An antibody Fv against a SiaC family protein from Imperialibacter

The target, a SiaC family regulatory phosphoprotein domain-containing protein: MEKVYIQATDYTPFVYFDPSTGLIELKGNSNPANSNSFYQKFIVELDEYVTHESGGLTANLSFHYFNTSSSKCIFNMLKKLHKMQEAGRCVTINWYYLEEDEEMREVGEDFSDILHMNFNFITIAA

The starting antibody Fv: VH: QVQLVQSGAEVKKPGSSVKVSCKASGGTDRSSVTSWVRQAPGQGLEWMGGIYPMFGVANYAQKFQGRVTITADESTSTAYMELSSLRSEDTAVYYCARRGSVRSDKWALAVWGQGTMVTVSS VL: QSVLTQPPSVSGAPGQRVTISCTGGNSNFELIKPVHWYQQLPGAAPKLLIYGTNLRPSGVPDRFSGSQSGTSASLAITGLQADDEADYYCQSYLKSTQQLFFGGGTQLTVL

Predicted complex (target, then binder):
């Protein structure tokens, strides 16, 4: 398993995955031309971690925007974390949103409800 | 202002199916959950299910599980409800409704379609 | 059978106050919150009247109010008017099953 580090651009988020500490960080805007291709390396390394390790995972999710194709990739990632949780592994989801961004908070709550996962909802001051 | 416009009335035979459409216009909130609610003549409101169009995930009332299919077409801002194996007791007005986007009350149905009468008779 | 129970009918004279109750089923584990209220005029689609138990959408007069105590919610209508004659529904959401529930409805008659 390899560490994943993708620097943010105006259209794609910062992506960080450290298998040694069980840390995921996704930050910024997700509007890639091909969401599946953009997230592919991260999903492959995450799948290997979920399959071959027994440790927990913390995901810090701090999006300002993501398009529909990205939302499907994020949902698929969260389903993998739900499987870890069902297997008794410690999974922590931190959903960051700007205080005034009611829509981003609502999206996080929808993910949490659909997947039956508890999220920590954390405001970011403007 | 978002408006919900539904397809026209239908007359169906028992055992057939019906598909009702609900098109959103005048607004562009395509991530909003759309619910389906029916009302038999002289009866109360009954939630059938809803869809999270951003995720492509539908949720159904237990009573309708297996007979109802709810879908959405994001490109046309249209939701669909299909009810199969129709019986006479399925005669009702079928409404689509959207939840509000205000966080403290997101499961309030803030906007309603005009309703679609479906009559099931032999 | 409705998870939420409402009286089938209530009545009042013009200018009076009426209340309509909405009570959760026999389950002691589930507090039904928040409760939303709808007005349905004859031949019309329902209209959101009260949301979040006690909040009014823009355009709904303050003589309509909502409250909750324990497992029961109430809609109050003061200064009753002839055009308040309608059916009223409560509605809630049960997170554990992800289900929306309506009350059975209350027919308000203005005498």

The site was mostly helical. Target residues Phe66, Phe75, Val107, Phe111 and Ile114 supplied nonpolar surface near Ser71, beside an acidic stretch running from Glu102 to Asp113. Binder residues carry H: or L: for the heavy or light chain, numbered sequentially along each, and target residues carry no prefix. At the start, CDR-H2 covered the nonpolar surface while basic side chains from CDR-H3 and CDR-L3 met the acids.

All structures and binding outcomes here were computed rather than measured. Each candidate was built on the best design so far, the incumbent, and compared with it.

Relative to the incumbent, a candidate with H:Met54 to Val, H:Arg99 to Leu and H:Gly100 to Trp was predicted to bind far worse. H:Met54 had rested against Phe66, Ser71 and Val107, and H:Arg99 had formed a salt bridge with Asp110. Valine is shorter and leucine uncharged, but no reliable pose emerged to show which substitution mattered.

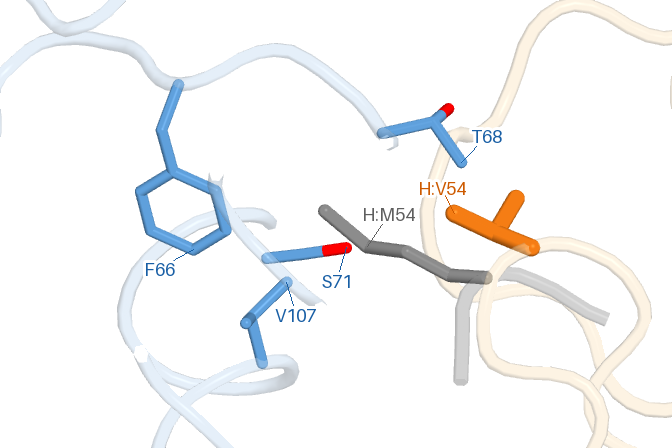
H:Met54 to Val, overlaid on the earlier pose near Phe66, Thr68, Ser71 and Val107, with the old side chain gray, the new orange and target residues blue. These views use one predicted model apiece and draw its polar contacts as dashes; the text follows the consensus of the predictions, so the two can differ.

Combining H:Arg99 to Tyr, H:Arg103 to Glu and L:Tyr93 to Phe was predicted to make the binder stick much less tightly. Again the pose was uncertain. H:Arg103 had lain against Arg105 and Glu109, so glutamate might have traded one repulsion for another, while tyrosine at H:99 could not supply the charge that paired with Asp110.

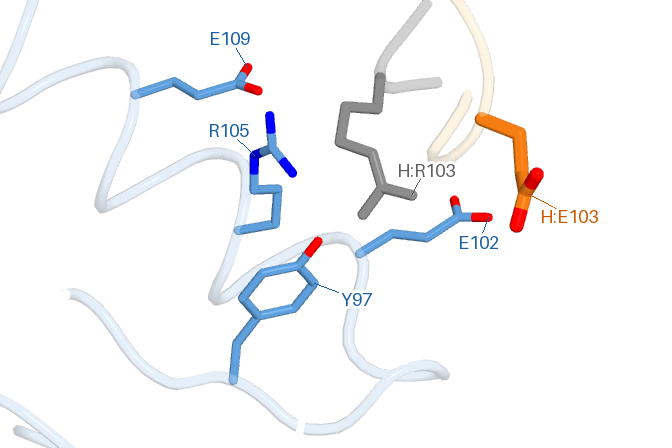
H:Arg103 to Glu, overlaid on the earlier pose near Glu102, Arg105 and Glu109.

With H:Gly100 to Tyr and L:Tyr93 to Phe in place, modelled binding was about the same as the incumbent's. H:100 only grazed Glu106 as either residue, and L:93 made no lasting contact. Elsewhere H:Arg30 reached Glu103 and the Phe66 backbone without evident benefit. Neither substitution was kept.

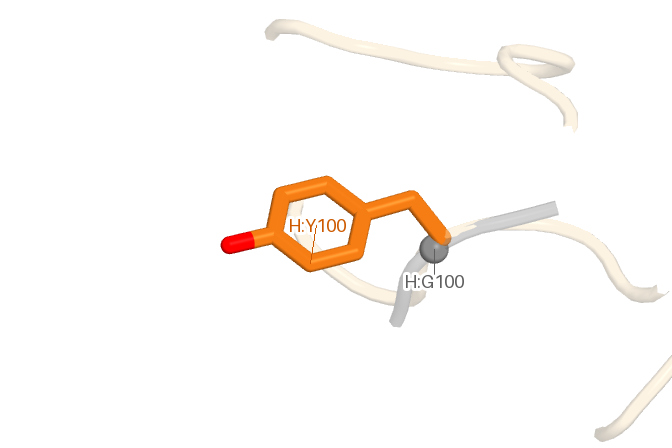
H:Gly100 to Tyr, with no target residue close enough to draw.

With H:Tyr52 to Phe and H:Lys106 to Arg, predicted binding stayed level. Phenylalanine lay against Asp110 and Ile114 just as tyrosine had, suggesting the hydroxyl was dispensable. Arginine kept the salt bridges to Asp110 and Asp113, exchanged that to Glu109 for one to Glu106, and hydrogen-bonded to the Glu109 backbone. The incumbent stood.

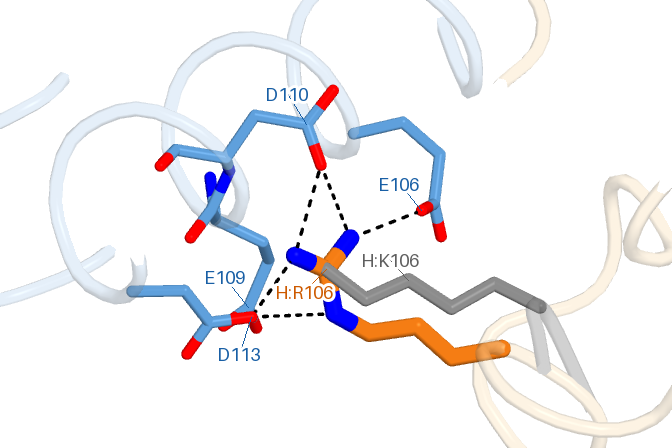
H:Lys106 to Arg beside Glu106, Glu109, Asp110 and Asp113.

Computed binding after H:Arg99 to Tyr and L:Lys95 to Gly was far weaker. The pair removed the positive charges these positions had offered Asp110 and Asp113, and the complex could not be modelled with confidence. Every candidate so far lacking H:Arg99 had fared badly, though each carried other substitutions too.

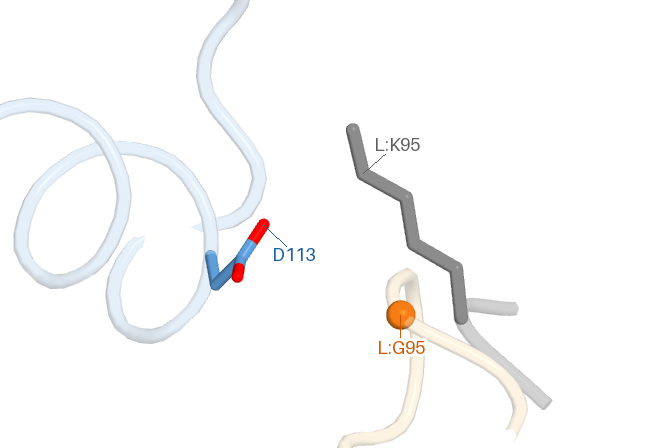
L:Lys95 to Gly, overlaid on the earlier pose near Asp113.

When it came to H:Ser31 to Arg and H:Phe55 to Tyr, predicted binding got far better. In CDR-H1, serine had scarcely reached Glu103, whereas the long, positive arginine formed salt bridges with Glu103, Glu106 and Asp110 and lay against Val107. In CDR-H2, tyrosine retained Phe111 and Ile114, added Phe75 and hydrogen-bonded to Ser71, which H:Met54 released as it moved onto Thr68. Either substitution could have driven the gain, and both passed into the new incumbent.

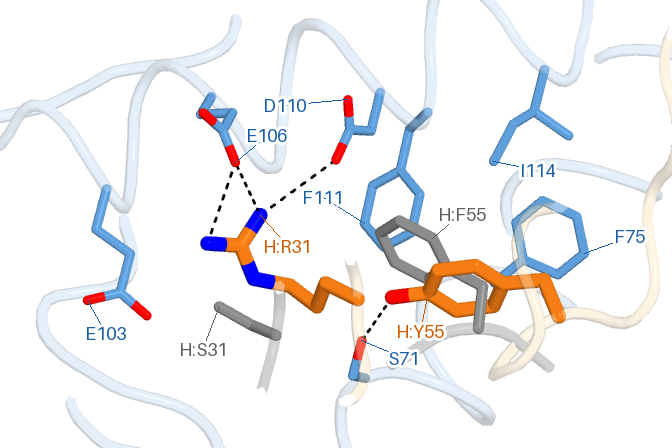
H:Phe55 to Tyr and H:Ser31 to Arg among Ser71, Phe75, Glu103, Glu106, Asp110, Phe111 and Ile114.

Relative to this incumbent, a candidate with H:Arg30 to Ile and L:Tyr93 to Trp was predicted to bind worse. H:Arg30 had sat near the like charge of Lys72, but relieving that brought no net reward. Isoleucine only brushed Thr68, L:93 remained out of steady contact, and Asp110 switched partners from H:Arg31 to H:Arg99. These contacts did not clearly explain the decline.

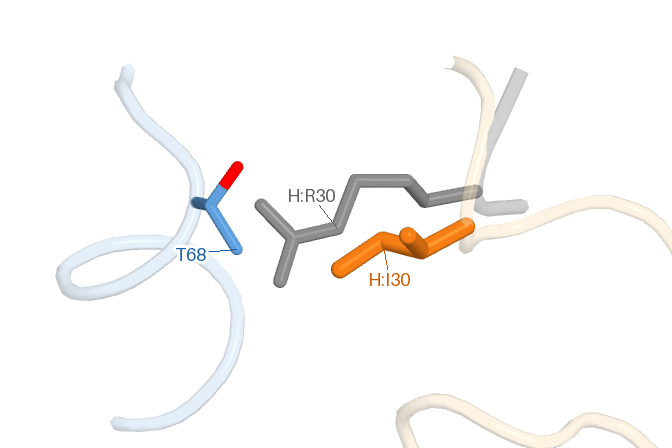
H:Arg30 to Ile near Thr68.

Together, H:Arg31 to Lys and H:Tyr55 to Phe made the binder stick far less tightly in the prediction. Lysine held none of arginine's salt bridges, suggesting that charge alone was insufficient at H:31. Phenylalanine still met Phe111 and Ile114 but had no hydroxyl for Ser71. The pose shifted, and framework residue H:Glu74 lost its salt bridge to Lys72.

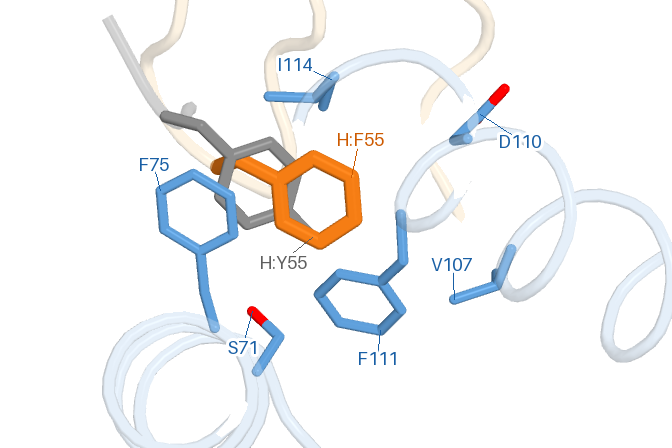
H:Tyr55 to Phe among Ser71, Phe75, Val107, Asp110, Phe111 and Ile114.

With H:Tyr52 to Arg and H:Tyr55 to Met in place, modelled binding was much weaker than the incumbent's. The new arginine bridged to Asp110, but H:Arg31 lost its own bridge there, so the added charge may merely have competed. Methionine kept Phe111 while giving up Ser71, Phe75 and Ile114, and the pose moved.

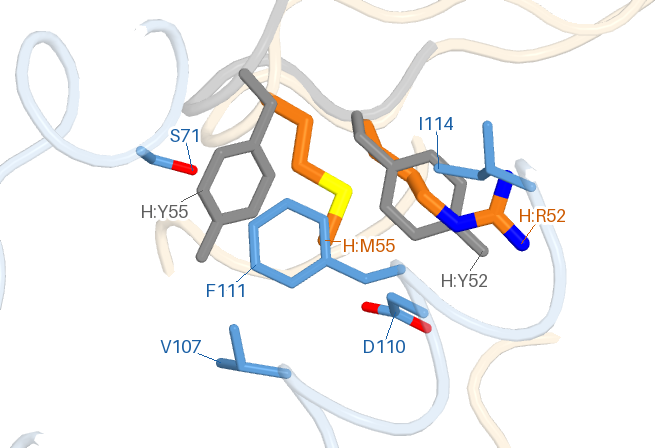
H:Tyr55 to Met and H:Tyr52 to Arg near Ser71, Val107, Asp110, Phe111 and Ile114, with the old binder laid onto the new pose.

With H:Met54 to Ile and H:Arg103 to Lys, predicted binding rose. The branched isoleucine kept methionine's contact with Thr68 and also lay against Lys72, while H:103 had no persistent contact before or after. Closer packing at H:54 was the likelier explanation, though it was not tested alone. Both substitutions were carried forward.

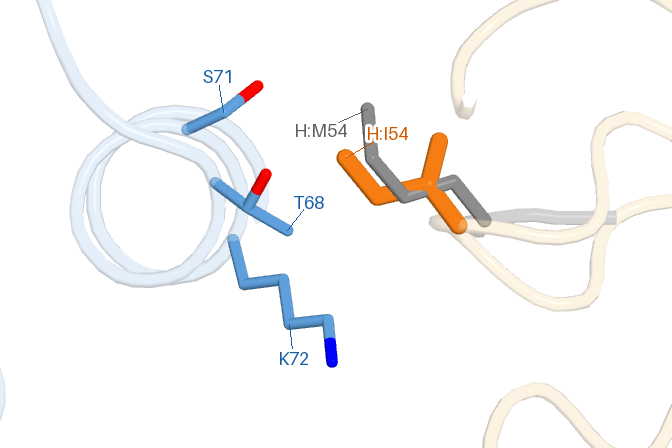
H:Met54 to Ile beside Thr68, Ser71 and Lys72.

Computed binding after H:Val102 to Gly, H:Lys106 to Arg and L:Tyr93 to Trp was stronger. Lysine had by now been bridging only to Asp110. Arginine, whose guanidinium group can serve several partners, bridged to Glu106, Asp110 and Asp113 and hydrogen-bonded to the Glu106 and Glu109 backbone, as H:Arg31 and H:Arg99 gave up their bridges to Glu106. Glycine surrendered valine's contact with Glu103, H:Arg30 engaged Glu103 and Phe66, and the tryptophan made no steady contact. Since H:Arg106 had appeared earlier without a net gain, any benefit probably depended on its surroundings. This candidate became the incumbent.

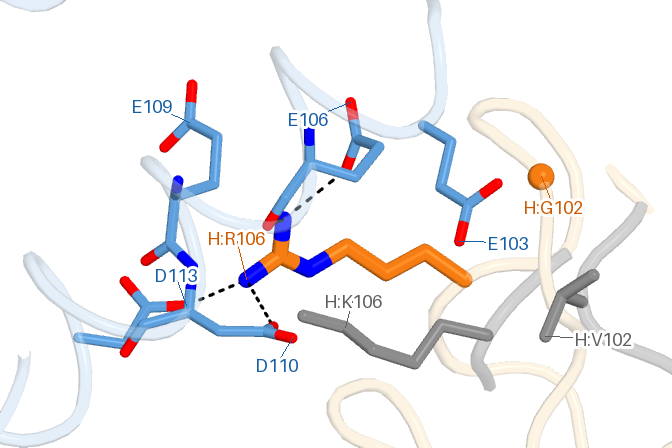
H:Lys106 to Arg and H:Val102 to Gly near Glu103, Glu106, Glu109, Asp110 and Asp113.

As for H:Tyr52 to Asn with L:Lys95 to Gln, expected binding got far worse. The small asparagine left Asp110 and hardly reached Ile114, both previously covered by the ring. Glutamine reduced the salt bridge with Asp113 to a neutral hydrogen bond, and H:Arg99 also lost Asp110. Packing and charge pairing seemed to have suffered together.

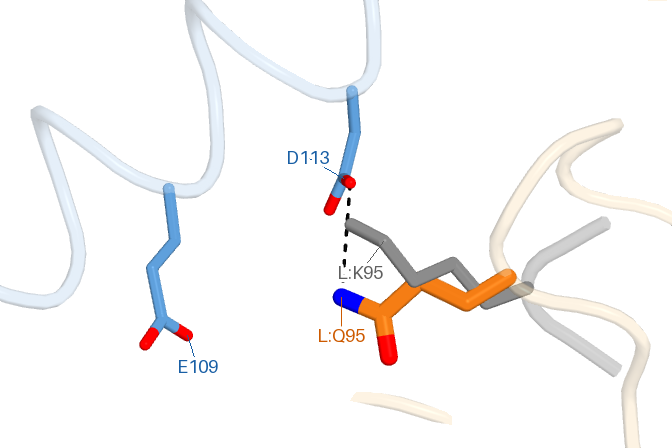
L:Lys95 to Gln near Glu109 and Asp113.

Relative to the incumbent, a candidate with H:Arg99 to His and L:Gln98 to Asn was expected to bind far worse. Histidine, shorter and mostly neutral, dropped the salt bridge to Asp110. Asparagine, a methylene shorter than glutamine, lost the hydrogen bond to the Asp113 backbone. H:Arg106 also shed some contact with Glu106 and Glu109. Reach appeared to matter at both positions.

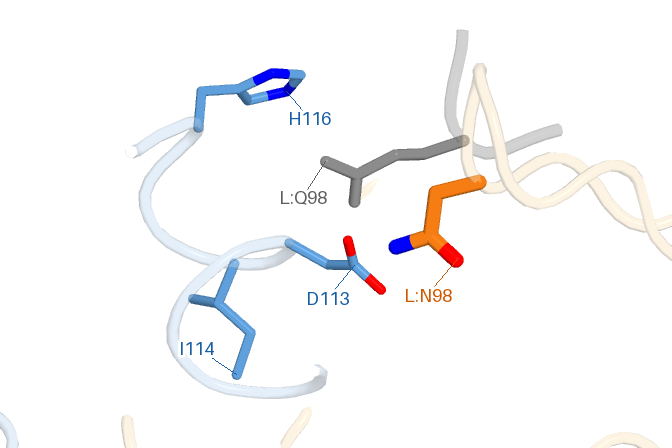
L:Gln98 to Asn near Asp113, Ile114 and His116.

Introducing H:Tyr52 to His and H:Tyr55 to Trp was predicted to make the binder stick much less tightly. Histidine kept Ile114 but left Asp110. Tryptophan preserved the Ser71 hydrogen bond and the nonpolar contacts and reached Asp110, while H:Arg31 lost its salt bridge there. The larger ring may have crowded that pairing, but its effect could not be separated from the histidine's.

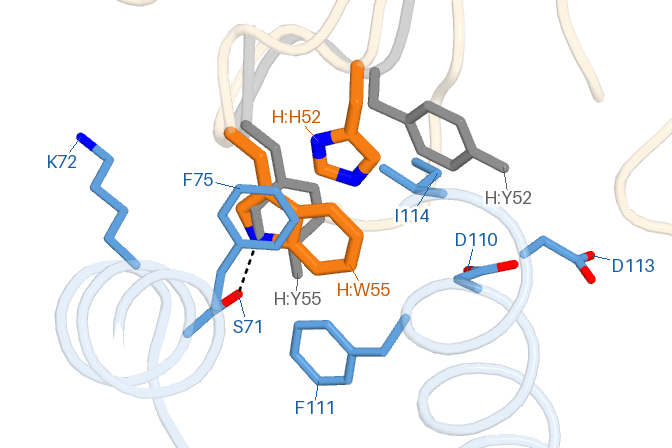
H:Tyr55 to Trp and H:Tyr52 to His among Ser71, Lys72, Phe75, Asp110, Phe111, Asp113 and Ile114.

The best design overall carried H:Arg31, H:Ile54, H:Tyr55, H:Gly102, H:Lys103, H:Arg106 and L:Trp93. Its interface was modelled with confidence, and it was predicted to bind far better than the start.

Its sequence was: VH: QVQLVQSGAEVKKPGSSVKVSCKASGGTDRRSVTSWVRQAPGQGLEWMGGIYPIYGVANYAQKFQGRVTITADESTSTAYMELSSLRSEDTAVYYCARRGSGKSDRWALAVWGQGTMVTVSS VL: QSVLTQPPSVSGAPGQRVTISCTGGNSNFELIKPVHWYQQLPGAAPKLLIYGTNLRPSGVPDRFSGSQSGTSASLAITGLQADDEADYYCQSWLKSTQQLFFGGGTQLTVL

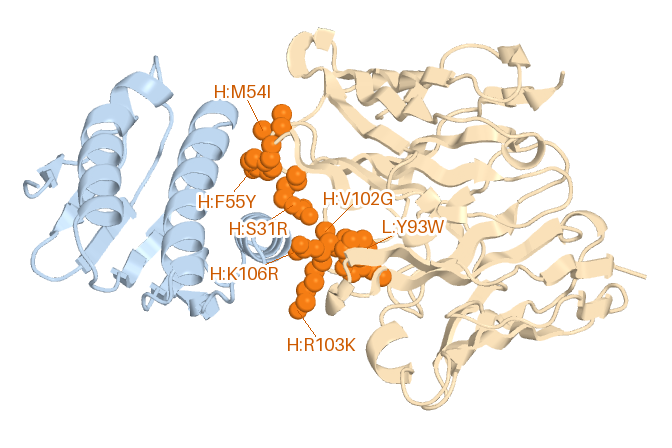
The final complex, with the target pale blue, the binder pale orange and side chains that differ from the start as orange spheres.

Against this target, the predictions favored long, positive side chains along the acidic helix: arginine at H:31, H:99 and H:106 around Asp110, H:Arg30 toward Glu103, and L:Lys95 at Asp113, with L:Gln98 reaching that residue's backbone. On the neighboring surface they favored a six-membered aromatic ring at H:52 over Ile114, isoleucine at H:54 against Thr68 and Lys72, and tyrosine at H:55, which joined packing on Phe75, Phe111 and Ile114 to a hydrogen bond with Ser71. Because substitutions came in groups, these preferences remained inferences. The predictions argued against replacing H:Arg99, shortening H:Arg31 or L:Gln98, neutralizing L:Lys95, putting small polar or charged residues at H:52, or exchanging H:Tyr55 for another hydrophobic side chain.